# Editing a minibinder against a bacterial secondary thiamine-phosphate synthase

The surface this binder covers on its target, a bacterial secondary thiamine-phosphate synthase enzyme, is made mostly of loops and short stretches of helix, with a little strand. The binder is an 85-residue helical protein that lays its first two helices across it.

Target sequence: MQEFSLSTPAEGFIDITGKVNEALSASGIKNGICLVFVPHTTAGVTINENADPAVVTDMLAAFSLLVPDIAYRHQEGNSPAHIKASLVGSSVSLPVINGTMRLGTWQGIYFCEFDGPRRRRVCVSFVGG

Starting binder sequence: SNEEEELEELEEMLELEEAFLYAKFLIEKYSAKGKYDYAMIVAKNLLEKLKNKRKGAAGRFEKLYELAEKYIKEMEEIIAELRKQ

This is the structural model for those sequences.
């Protein structure tokens, strides 16, 4: 299992495809499964379009509308971040074939920050096939 | 079969061409709006995809490998021009 850290904005999707590619290369795995796991309750990970950056802009704007400002009881006051993290999820998995991740043409791997700025960890595991 | 592999390669090449042309369209669109930071993001993200496609094609899909090499060179030139903005 490999781990890397990143510095995050207050909210944002950070394209970590390159860092996961580096982890794959270091692993020596040619065929198998890649698991990307975010060990945080207010951040997540998802696979989505990384061709047009406007897609991320639109998703962040829509998430702010989907998670309404209501009387939350959580003492830290970051319930919207917990909700958004649950909506995107804490892991993604994808095939590794011939030493590369089997991402579609439009796909990238995003670390999703909802309660930054922070120093965050990402875990990357490979299972050989 | 050899025919199945040739069809797979052709499909991959068509998808790569579509991604390249779309990236060029977005780069021109954002550059025309003065959004050079967005244009640079588009360019760098496509460059990363091209390098990974080249890696996956190596020793398997010769024509796809060569197409990725061509597009990498073109995108590196575009990035160099964007840095002047």
């Amino acid at each position: 299992m490999q781990e890397f850290s990143l510095s995050t904005p207050a909210e944002g999707f950070i394209d970590i495809t390159g860092k996961v590619n580096e982890a794959l290369s270091a692993s020596g795995i040619k065929n198998g499964i890649c698991l990307v796991f975010v060990p945080h309750t207010t951040a997540g990970v998802t696979i989505n379009e990384n061709a047009d950056p406007a897609v991320v802009t639109d998703m962040l704007a829509a998430f702010s509308l989907l998670v309404p400002d209501i009387a939350y009881r959580h003492q830290e006051g970051n319930s919207p971040a917990h909700i958004k993290a649950s909506l995107v999820g804490s892991s993604v998995s994808l095939p590794v074939i011939n030493g590369t991740m089997r991402l579609g043409t439009w796909q990238g791997i995003y670390f999703c920050e909802f309660d930054g700025p922070r120093r965050r960890r990402v875990c990357v595991s490979f299972v050989g096939g | 079969s050899n025919e199945e592999e040739e069809l797979e390669e052709l499909e991959e090449m068509l998808e790569l061409e579509e991604a390249f042309l779309y990236a060029k369209f977005l780069i021109e669109k954002y550059s025309a709006k003065g959004k050079y930071d967005y244009a640079m993001i588009v360019a760098k993200n496509l460059l990363e995809k091209l390098k990974n496609k080249r890696k996956g094609a190596a020793g398997r899909f010769e024509k796809l490998y060569e197409l990725a090499e061509k597009y990498i060179k073109e995108m590196e030139e575009i990035i160099a021009e964007l840095r002047k903005q």

Every structure and outcome here reflects a computed view of the interface, not a laboratory measurement. Edits are always to the binder, and each mutant is built from, and compared with, the best design so far.

## Asn45→His

Q: Binder Asn45, in helix 2, hydrogen-bonds to the backbone of target Asn50. Is the Asn45→His mutant predicted to bind more strongly than the starting design?

A: No, it looks equivalent and is not kept. Histidine preserves the backbone bond and rests against target Asp15, so its polar ring probably stands in for the amide.

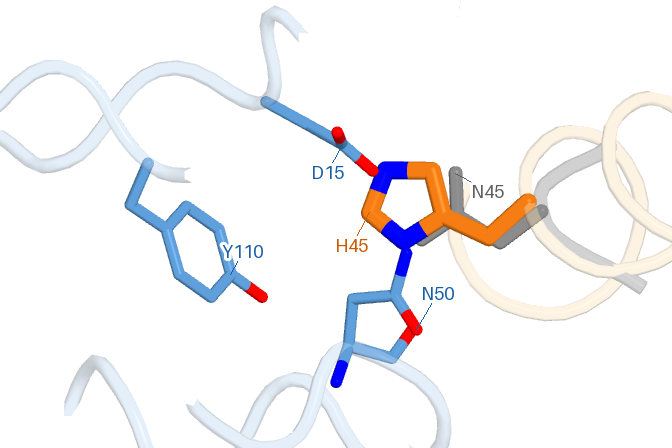
Asn45→His, with the old side chain in gray, the new one in orange, and target Asp15, Asn50 and Tyr110 in blue. In every panel, a dashed line is a polar contact in that particular model; the text follows the consensus of the predictions, so the two can differ.

## Lys49→Tyr

Q: Binder Lys49, in helix 2, hydrogen-bonds to target Asn50 and the backbone of target Thr105 and Gln107. Would Lys49→Tyr make the binder better?

A: Probably not; the prediction is unchanged, and lysine stays. Tyrosine gives up those bonds and lies against target Thr105, which suggests they are worth less than they appear.

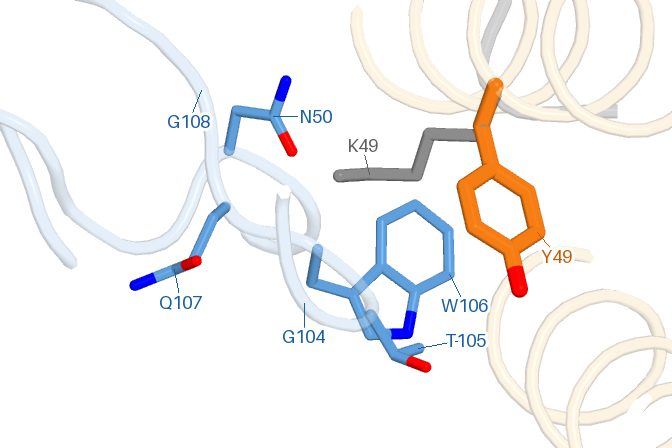
Lys49→Tyr beside target Asn50, Thr105, Trp106 and Gln107.

## Asn52→Gln

Q: Binder Asn52, in helix 2, hydrogen-bonds to target Asn21. Might Asn52→Gln weaken predicted binding?

A: It is predicted to be stronger, in fact, and the edit is kept. Glutamine packs against target Asn21, while binder Asn45 gains a hydrogen bond to target Asp15 and binder Glu48 meets target Gly18. The longer side chain may let the helix settle more favorably.

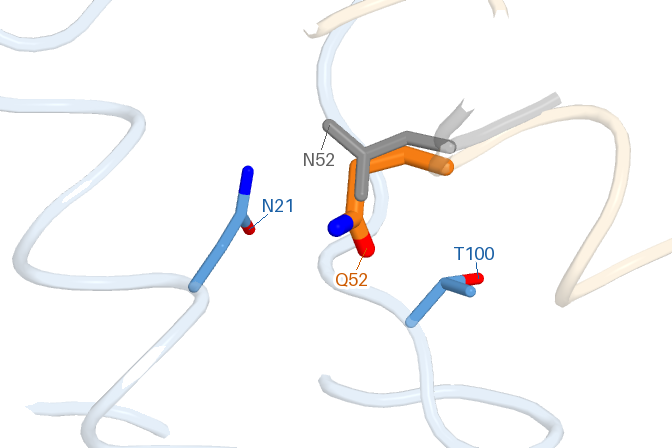
Asn52→Gln with target Asn21 and Thr100.

## Val42→Met

Q: Binder Val42, in helix 2, sits against target Pro53. Is the Val42→Met mutant expected to be a stronger binder than the best design so far?

A: No, it is predicted to be far weaker, and valine stays. Methionine reaches target Ala51 and Asp52 as well as Pro53, but binder Glu18, Tyr22 and Tyr30 each lose a contact. The extra bulk probably crowds helix 1.

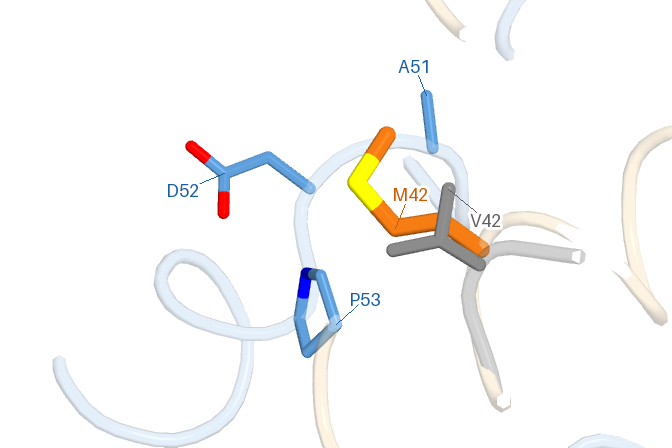
Val42→Met near target Ala51, Asp52 and Pro53.

## Glu48→Phe

Q: Binder Glu48, in helix 2, touches target Gly18 and hydrogen-bonds to target Asn21. Would Glu48→Phe improve the binder?

A: Probably not; it looks worse and is dropped. The ring covers target Thr17, Gly18 and Asn21 but cannot make the hydrogen bond. Binder Asn45 and Gln52 also lose hold of target Asp15 and Asn21, respectively, so the ring seems to disrupt a polar network.

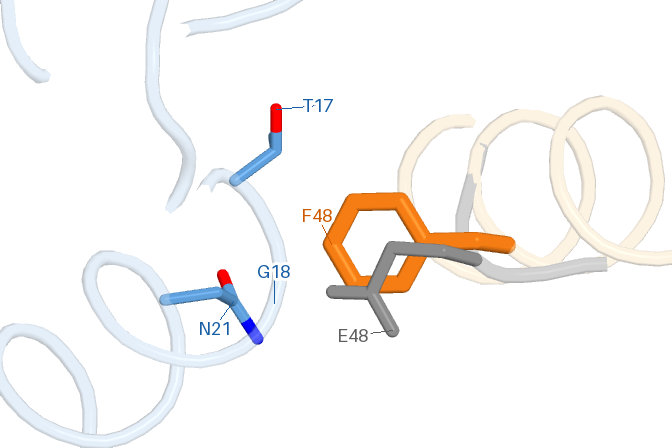
Glu48→Phe with target Thr17, Gly18 and Asn21.

## Asn45→Leu

Q: Binder Asn45 now hydrogen-bonds to target Asp15 and the backbone of target Asn50. Does Asn45→Leu make for weaker predicted binding?

A: Yes, far weaker in the prediction, and asparagine stays. The mutant cannot be placed reliably on the target. Leucine is close to asparagine in size but, unlike histidine, has no polar group, so it probably leaves the target backbone without a partner.

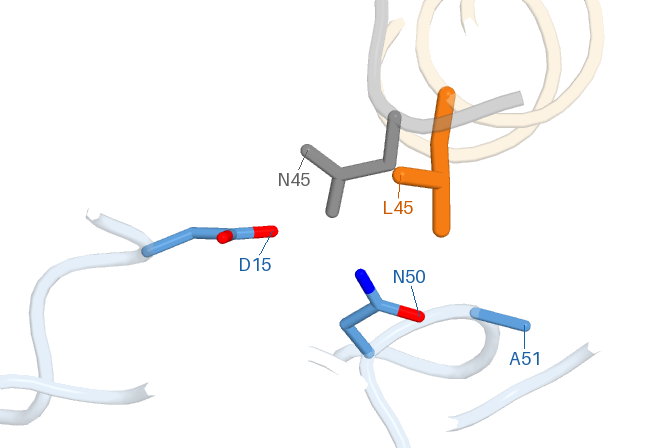
Asn45→Leu near target Asp15, Asn50 and Ala51.

## Glu15→Thr + Tyr30→Phe

Q: In helix 1, binder Glu15 hydrogen-bonds to target Thr105, while binder Tyr30 bonds to target Asp52 and leans on target Pro53. Is Glu15→Thr + Tyr30→Phe predicted to bind more strongly?

A: No, predicted binding is much weaker, and neither edit is kept. Threonine still touches target Thr105 and phenylalanine target Pro53, but the hydrogen bonds are gone. Either loss could matter; this mutant alone cannot separate them.

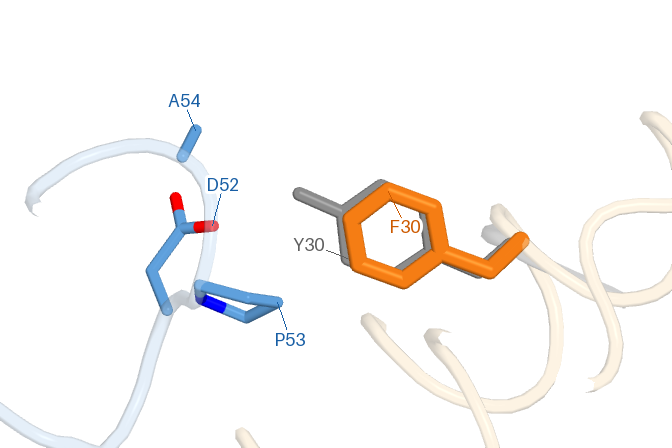
Tyr30→Phe with target Asp52, Pro53 and Ala54.

## Lys49→Arg

Q: Binder Lys49 bonds to target Asn50 and the backbone of target Thr105 and Gln107. Would Lys49→Arg make a better binder?

A: Probably not; it looks unchanged and is set aside. Arginine retains those bonds, adds the backbone of target Gly104 and presses on target Thr105. Extra bonding from this position apparently buys little.

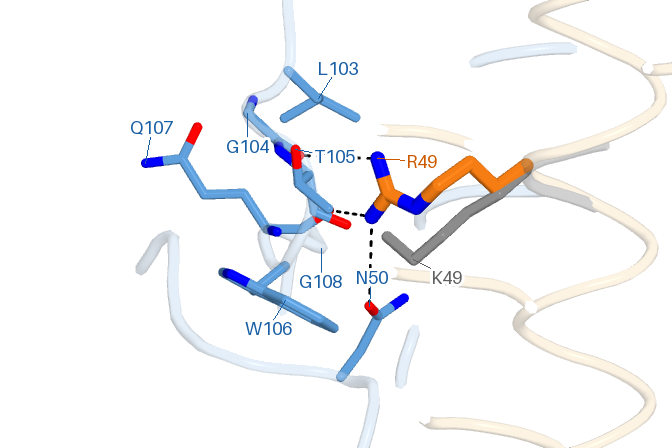
Lys49→Arg among target Asn50, Gly104, Thr105 and Gln107.

## Leu26→Gly + Glu48→Phe

Q: Binder Leu26, in helix 1, rests on target Asp52, and binder Glu48 contacts target Gly18 and Asn21. Might Leu26→Gly + Glu48→Phe weaken modelled binding?

A: Yes, it is modelled as weaker, and both edits are dropped. Glycine makes no lasting contact, and phenylalanine disturbs the same polar contacts as before. Glu48→Phe alone is already harmful, so the glycine's cost is unclear.

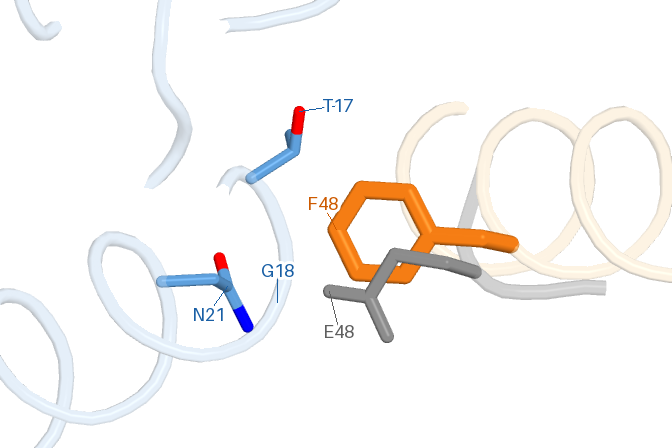
Glu48→Phe beside target Thr17, Gly18 and Asn21.

## Tyr30→Phe

Q: Binder Tyr30 hydrogen-bonds to target Asp52 and lies against target Pro53. Is Tyr30→Phe, on its own, predicted to strengthen binding?

A: No, it is predicted to weaken it, and tyrosine stays. The ring still meets target Pro53, but the bond disappears, binder Tyr38 loses target Thr57, and binder Ile41 loses target Pro53. The hydroxyl probably steadies this end of the interface. The larger drop with Glu15→Thr included suggests that edit has its own cost.

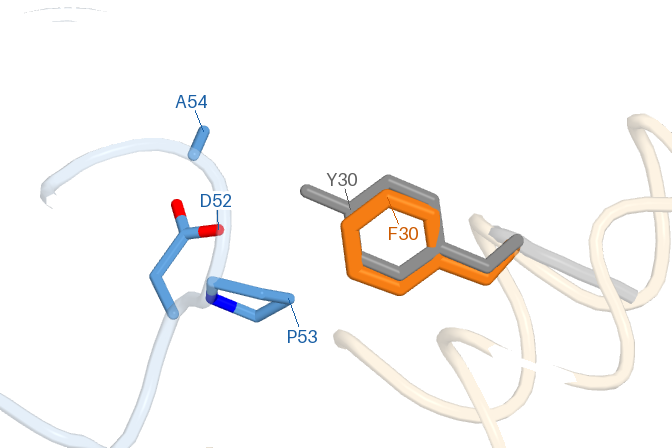
Tyr30→Phe near target Asp52, Pro53 and Ala54.

## Tyr38→Trp + Ala58→Glu

Q: Binder Tyr38, in helix 2, touches target Pro53 and hydrogen-bonds to target Thr57; binder Ala58, in a loop, has no consistent contact. Would Tyr38→Trp + Ala58→Glu improve the design?

A: Probably, yes, and both edits carry forward. Tryptophan trades the hydrogen bond for packing across target Pro53 and Ala54, while the glutamate finds no regular partner. The broader ring is a plausible cause, though neither edit is tested alone.

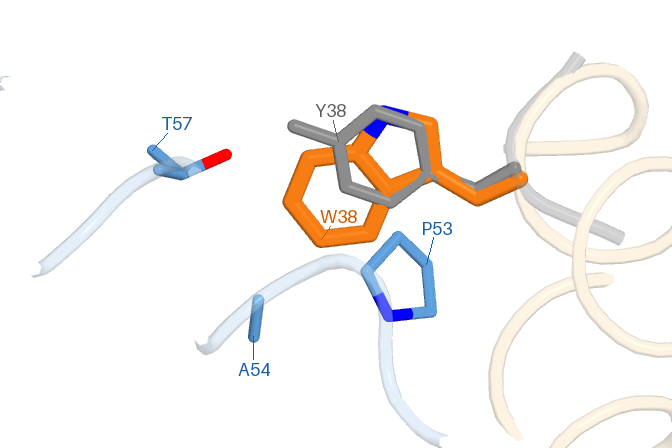
Tyr38→Trp with target Pro53, Ala54 and Thr57.

## Glu18→Phe + Asn45→Tyr + Lys49→Arg

Q: Binder Glu18, in helix 1, lies against target Trp106. Binder Asn45 bonds to target Asp15 and Asn50, and binder Lys49 to target Asn50, Thr105 and Gln107. Does Glu18→Phe + Asn45→Tyr + Lys49→Arg weaken predicted binding?

A: Yes, greatly, and none of the edits is kept. Phenylalanine stays on target Trp106, and arginine shifts to the backbone of target Leu103. Tyrosine contacts target Asn50, Ala51, Thr105 and Trp106 but forfeits asparagine's bonds. That loss would fit the Asn45→Leu result, although the other edits may contribute.

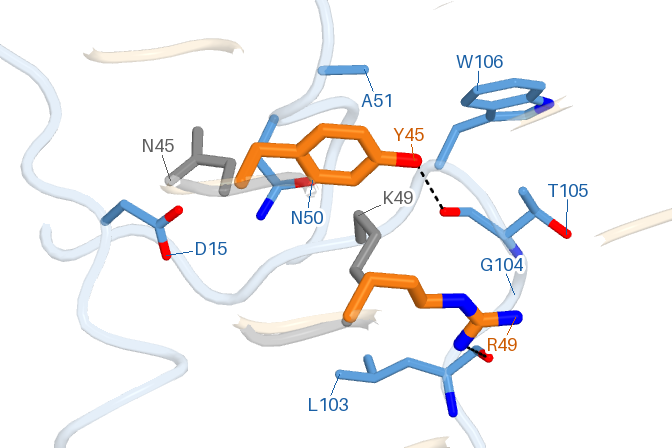
Lys49→Arg and Asn45→Tyr among target Asp15, Asn50, Leu103, Thr105 and Trp106.

## Gly56→Leu

Q: Binder Gly56, at the end of helix 2, only grazes target Asn98 and Thr100. Is the Gly56→Leu mutant expected to bind more strongly than the best design so far?

A: No, predicted binding is weaker, and glycine stays. Leucine merely brushes those residues and target Ile97, while binder Asn45 loses target Asp15 and binder Glu48 loses target Gly18. The added bulk may nudge the helix out of place.

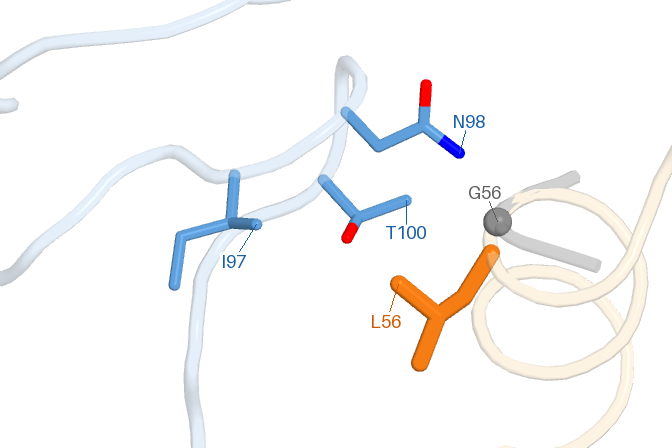
Gly56→Leu near target Ile97, Asn98 and Thr100.

## Tyr22→Val + Leu46→Arg + Arg83→Lys

Q: Binder Tyr22, in helix 1, sits against target Ala51 and Trp106. Binder Leu46 (helix 2) and Arg83 (helix 3) make no lasting contact. Would Tyr22→Val + Leu46→Arg + Arg83→Lys make the binder better?

A: Probably, yes, and all three are kept. Valine still touches target Trp106, the new arginine hydrogen-bonds to the backbone of target Thr105, and the lysine stays unengaged. Binder Lys49 swaps its bond to target Asn50 for the backbone of target Gly104. A better fit around this loop may explain the gain, but no single edit can be credited.

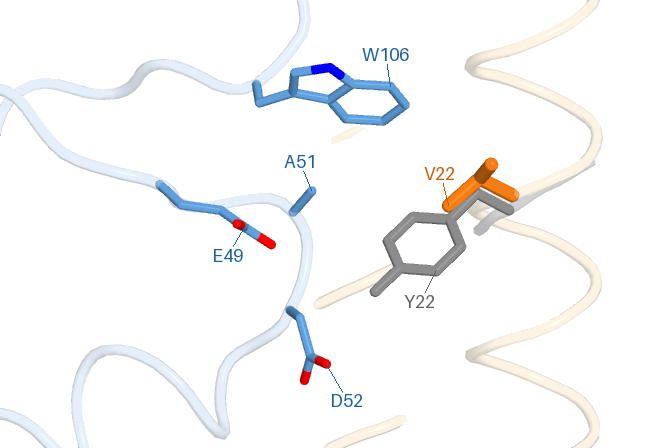
Tyr22→Val with target Glu49, Ala51, Asp52 and Trp106.

## Lys55→Tyr

Q: Binder Lys55, in helix 2, bonds to the backbone of target Gly99 and rests on target Thr100. Might Lys55→Tyr weaken computed binding?

A: No, it computes as equivalent, and lysine stays. Tyrosine lies over target Gly99 and Thr100 and hydrogen-bonds to target Lys30, in what seems an even exchange.

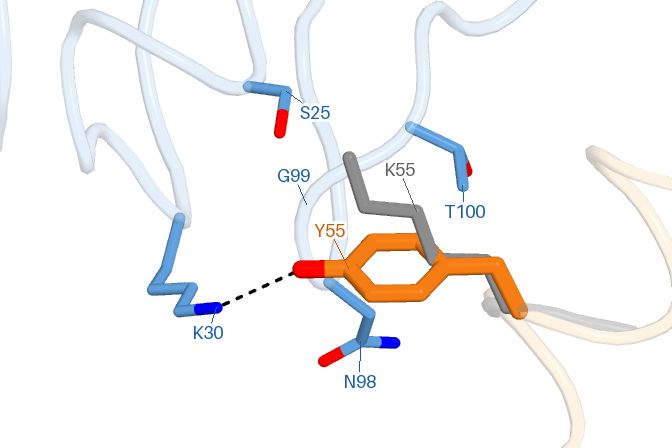
Lys55→Tyr beside target Lys30, Gly99 and Thr100.

## Ala19→Gly

Q: Binder Ala19, in helix 1, presses against target Trp106. Is the Ala19→Gly mutant predicted to be a stronger binder?

A: Yes, predicted binding is stronger, and the edit is kept. Glycine only skims target Thr105 and Trp106, but binder Glu18 regains a lost contact with that tryptophan, and binder Lys49 packs against the threonine instead of bonding to its backbone. Glycine usually destabilizes helices, yet removing the methyl here may give the target loop room to settle.

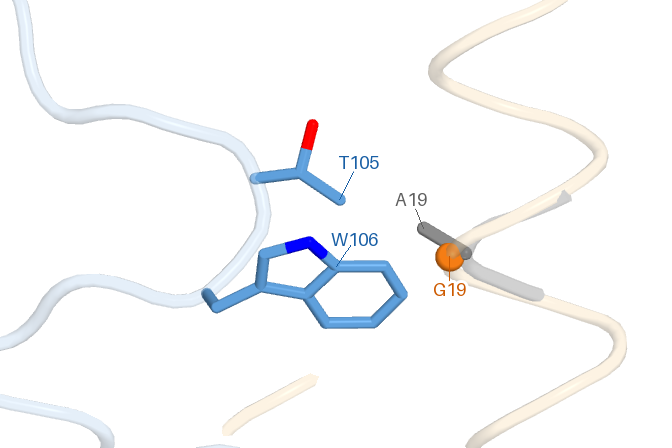
Ala19→Gly with target Thr105 and Trp106.

## Tyr30→Leu

Q: Binder Tyr30 still bonds to target Asp52 and leans on target Pro53. Would Tyr30→Leu improve the binder?

A: Probably not; it looks far worse and is dropped. The prediction settles on no dependable arrangement of the complex. Leucine lacks both hydroxyl and aromatic ring, and its larger penalty than phenylalanine's, though in a different background, suggests both matter.

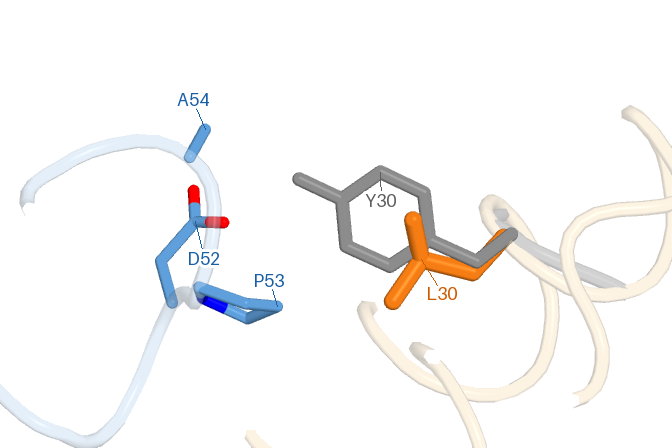
Tyr30→Leu, laid onto the earlier design's pose, with target Asp52, Pro53 and Ala54.

## Lys49→Ala

Q: Binder Lys49 now bonds to the backbone of target Gly104 and Gln107 and touches target Thr105. Does Lys49→Ala weaken predicted binding?

A: No, the prediction is about the same, and lysine stays. Alanine makes no sustained contact. With tyrosine and arginine also neutral, this position probably contributes little, perhaps because its bonds only replace bonds to water.

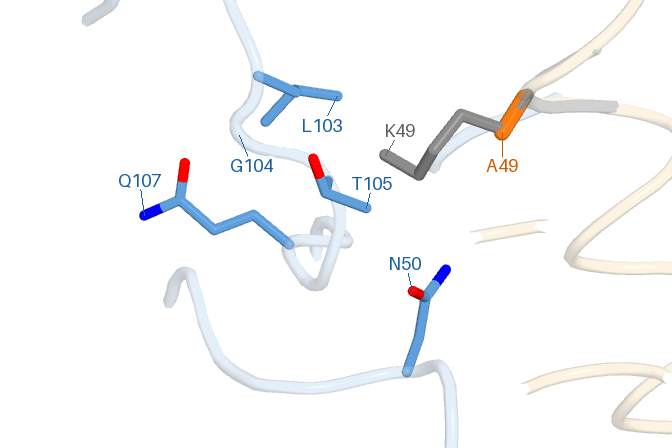
Lys49→Ala near target Asn50, Gly104, Thr105 and Gln107.

## Leu14→Gly + Trp38→Asp + Glu48→Phe

Q: Binder Leu14, in helix 1, has no consistent contact. Binder Trp38 now covers target Pro53, Ala54 and Thr57, and binder Glu48 meets target Gly18 and Asn21. Is Leu14→Gly + Trp38→Asp + Glu48→Phe predicted to bind more strongly?

A: No, it is predicted to be weaker, and the edits are dropped. Glycine finds no partner, aspartate touches only target Pro53, and phenylalanine again costs the polar contacts at target Asp15 and Asn21. Glu48→Phe could explain the drop, leaving the others' share unknown.

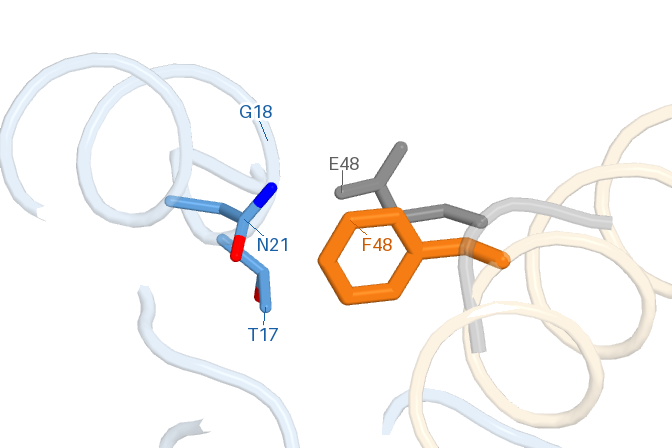
Glu48→Phe near target Thr17, Gly18 and Asn21.

## The resulting design

The best design overall carries Ala19→Gly + Tyr22→Val + Tyr38→Trp + Leu46→Arg + Asn52→Gln + Ala58→Glu + Arg83→Lys. It is predicted to be far better than the start, with a confidently modelled interface.

Final binder sequence: SNEEEELEELEEMLELEEGFLVAKFLIEKYSAKGKYDWAMIVAKNRLEKLKQKRKGAEGRFEKLYELAEKYIKEMEEIIAELKKQ

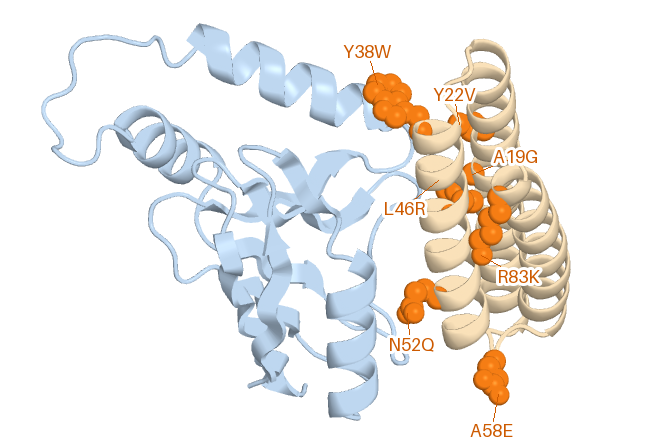
The final complex, with the target in pale blue, the binder in pale orange and side chains that differ from the start as orange spheres.

## What this target wants from a binder

Around target Asp52 and Pro53, the predictions favor a tyrosine at binder position 30, supplying both ring and hydroxyl, and a compact valine at 42. Tryptophan at 38 suits the same patch, though it arrives with another edit.

Along target Asp15, Asn21 and Asn50, they favor polar binder residues: asparagine or histidine at 45 to bond with the target backbone, glutamate at 48 and glutamine at 52.

Beside target Thr105 and Trp106, they favor glycine at binder position 19 and probably glutamate at 15. Valine at 22 and arginine at 46 are supported only as part of a group. Binder positions 49 and 55 tolerate the single edits tried, despite their hydrogen bonds.

The predictions argue against extra bulk at binder positions 42 and 56, hydrophobic replacements at 45 and 48, and loss of the hydroxyl at 30. A side chain that touches more of the target can still make a worse design when its neighbors lose their own contacts.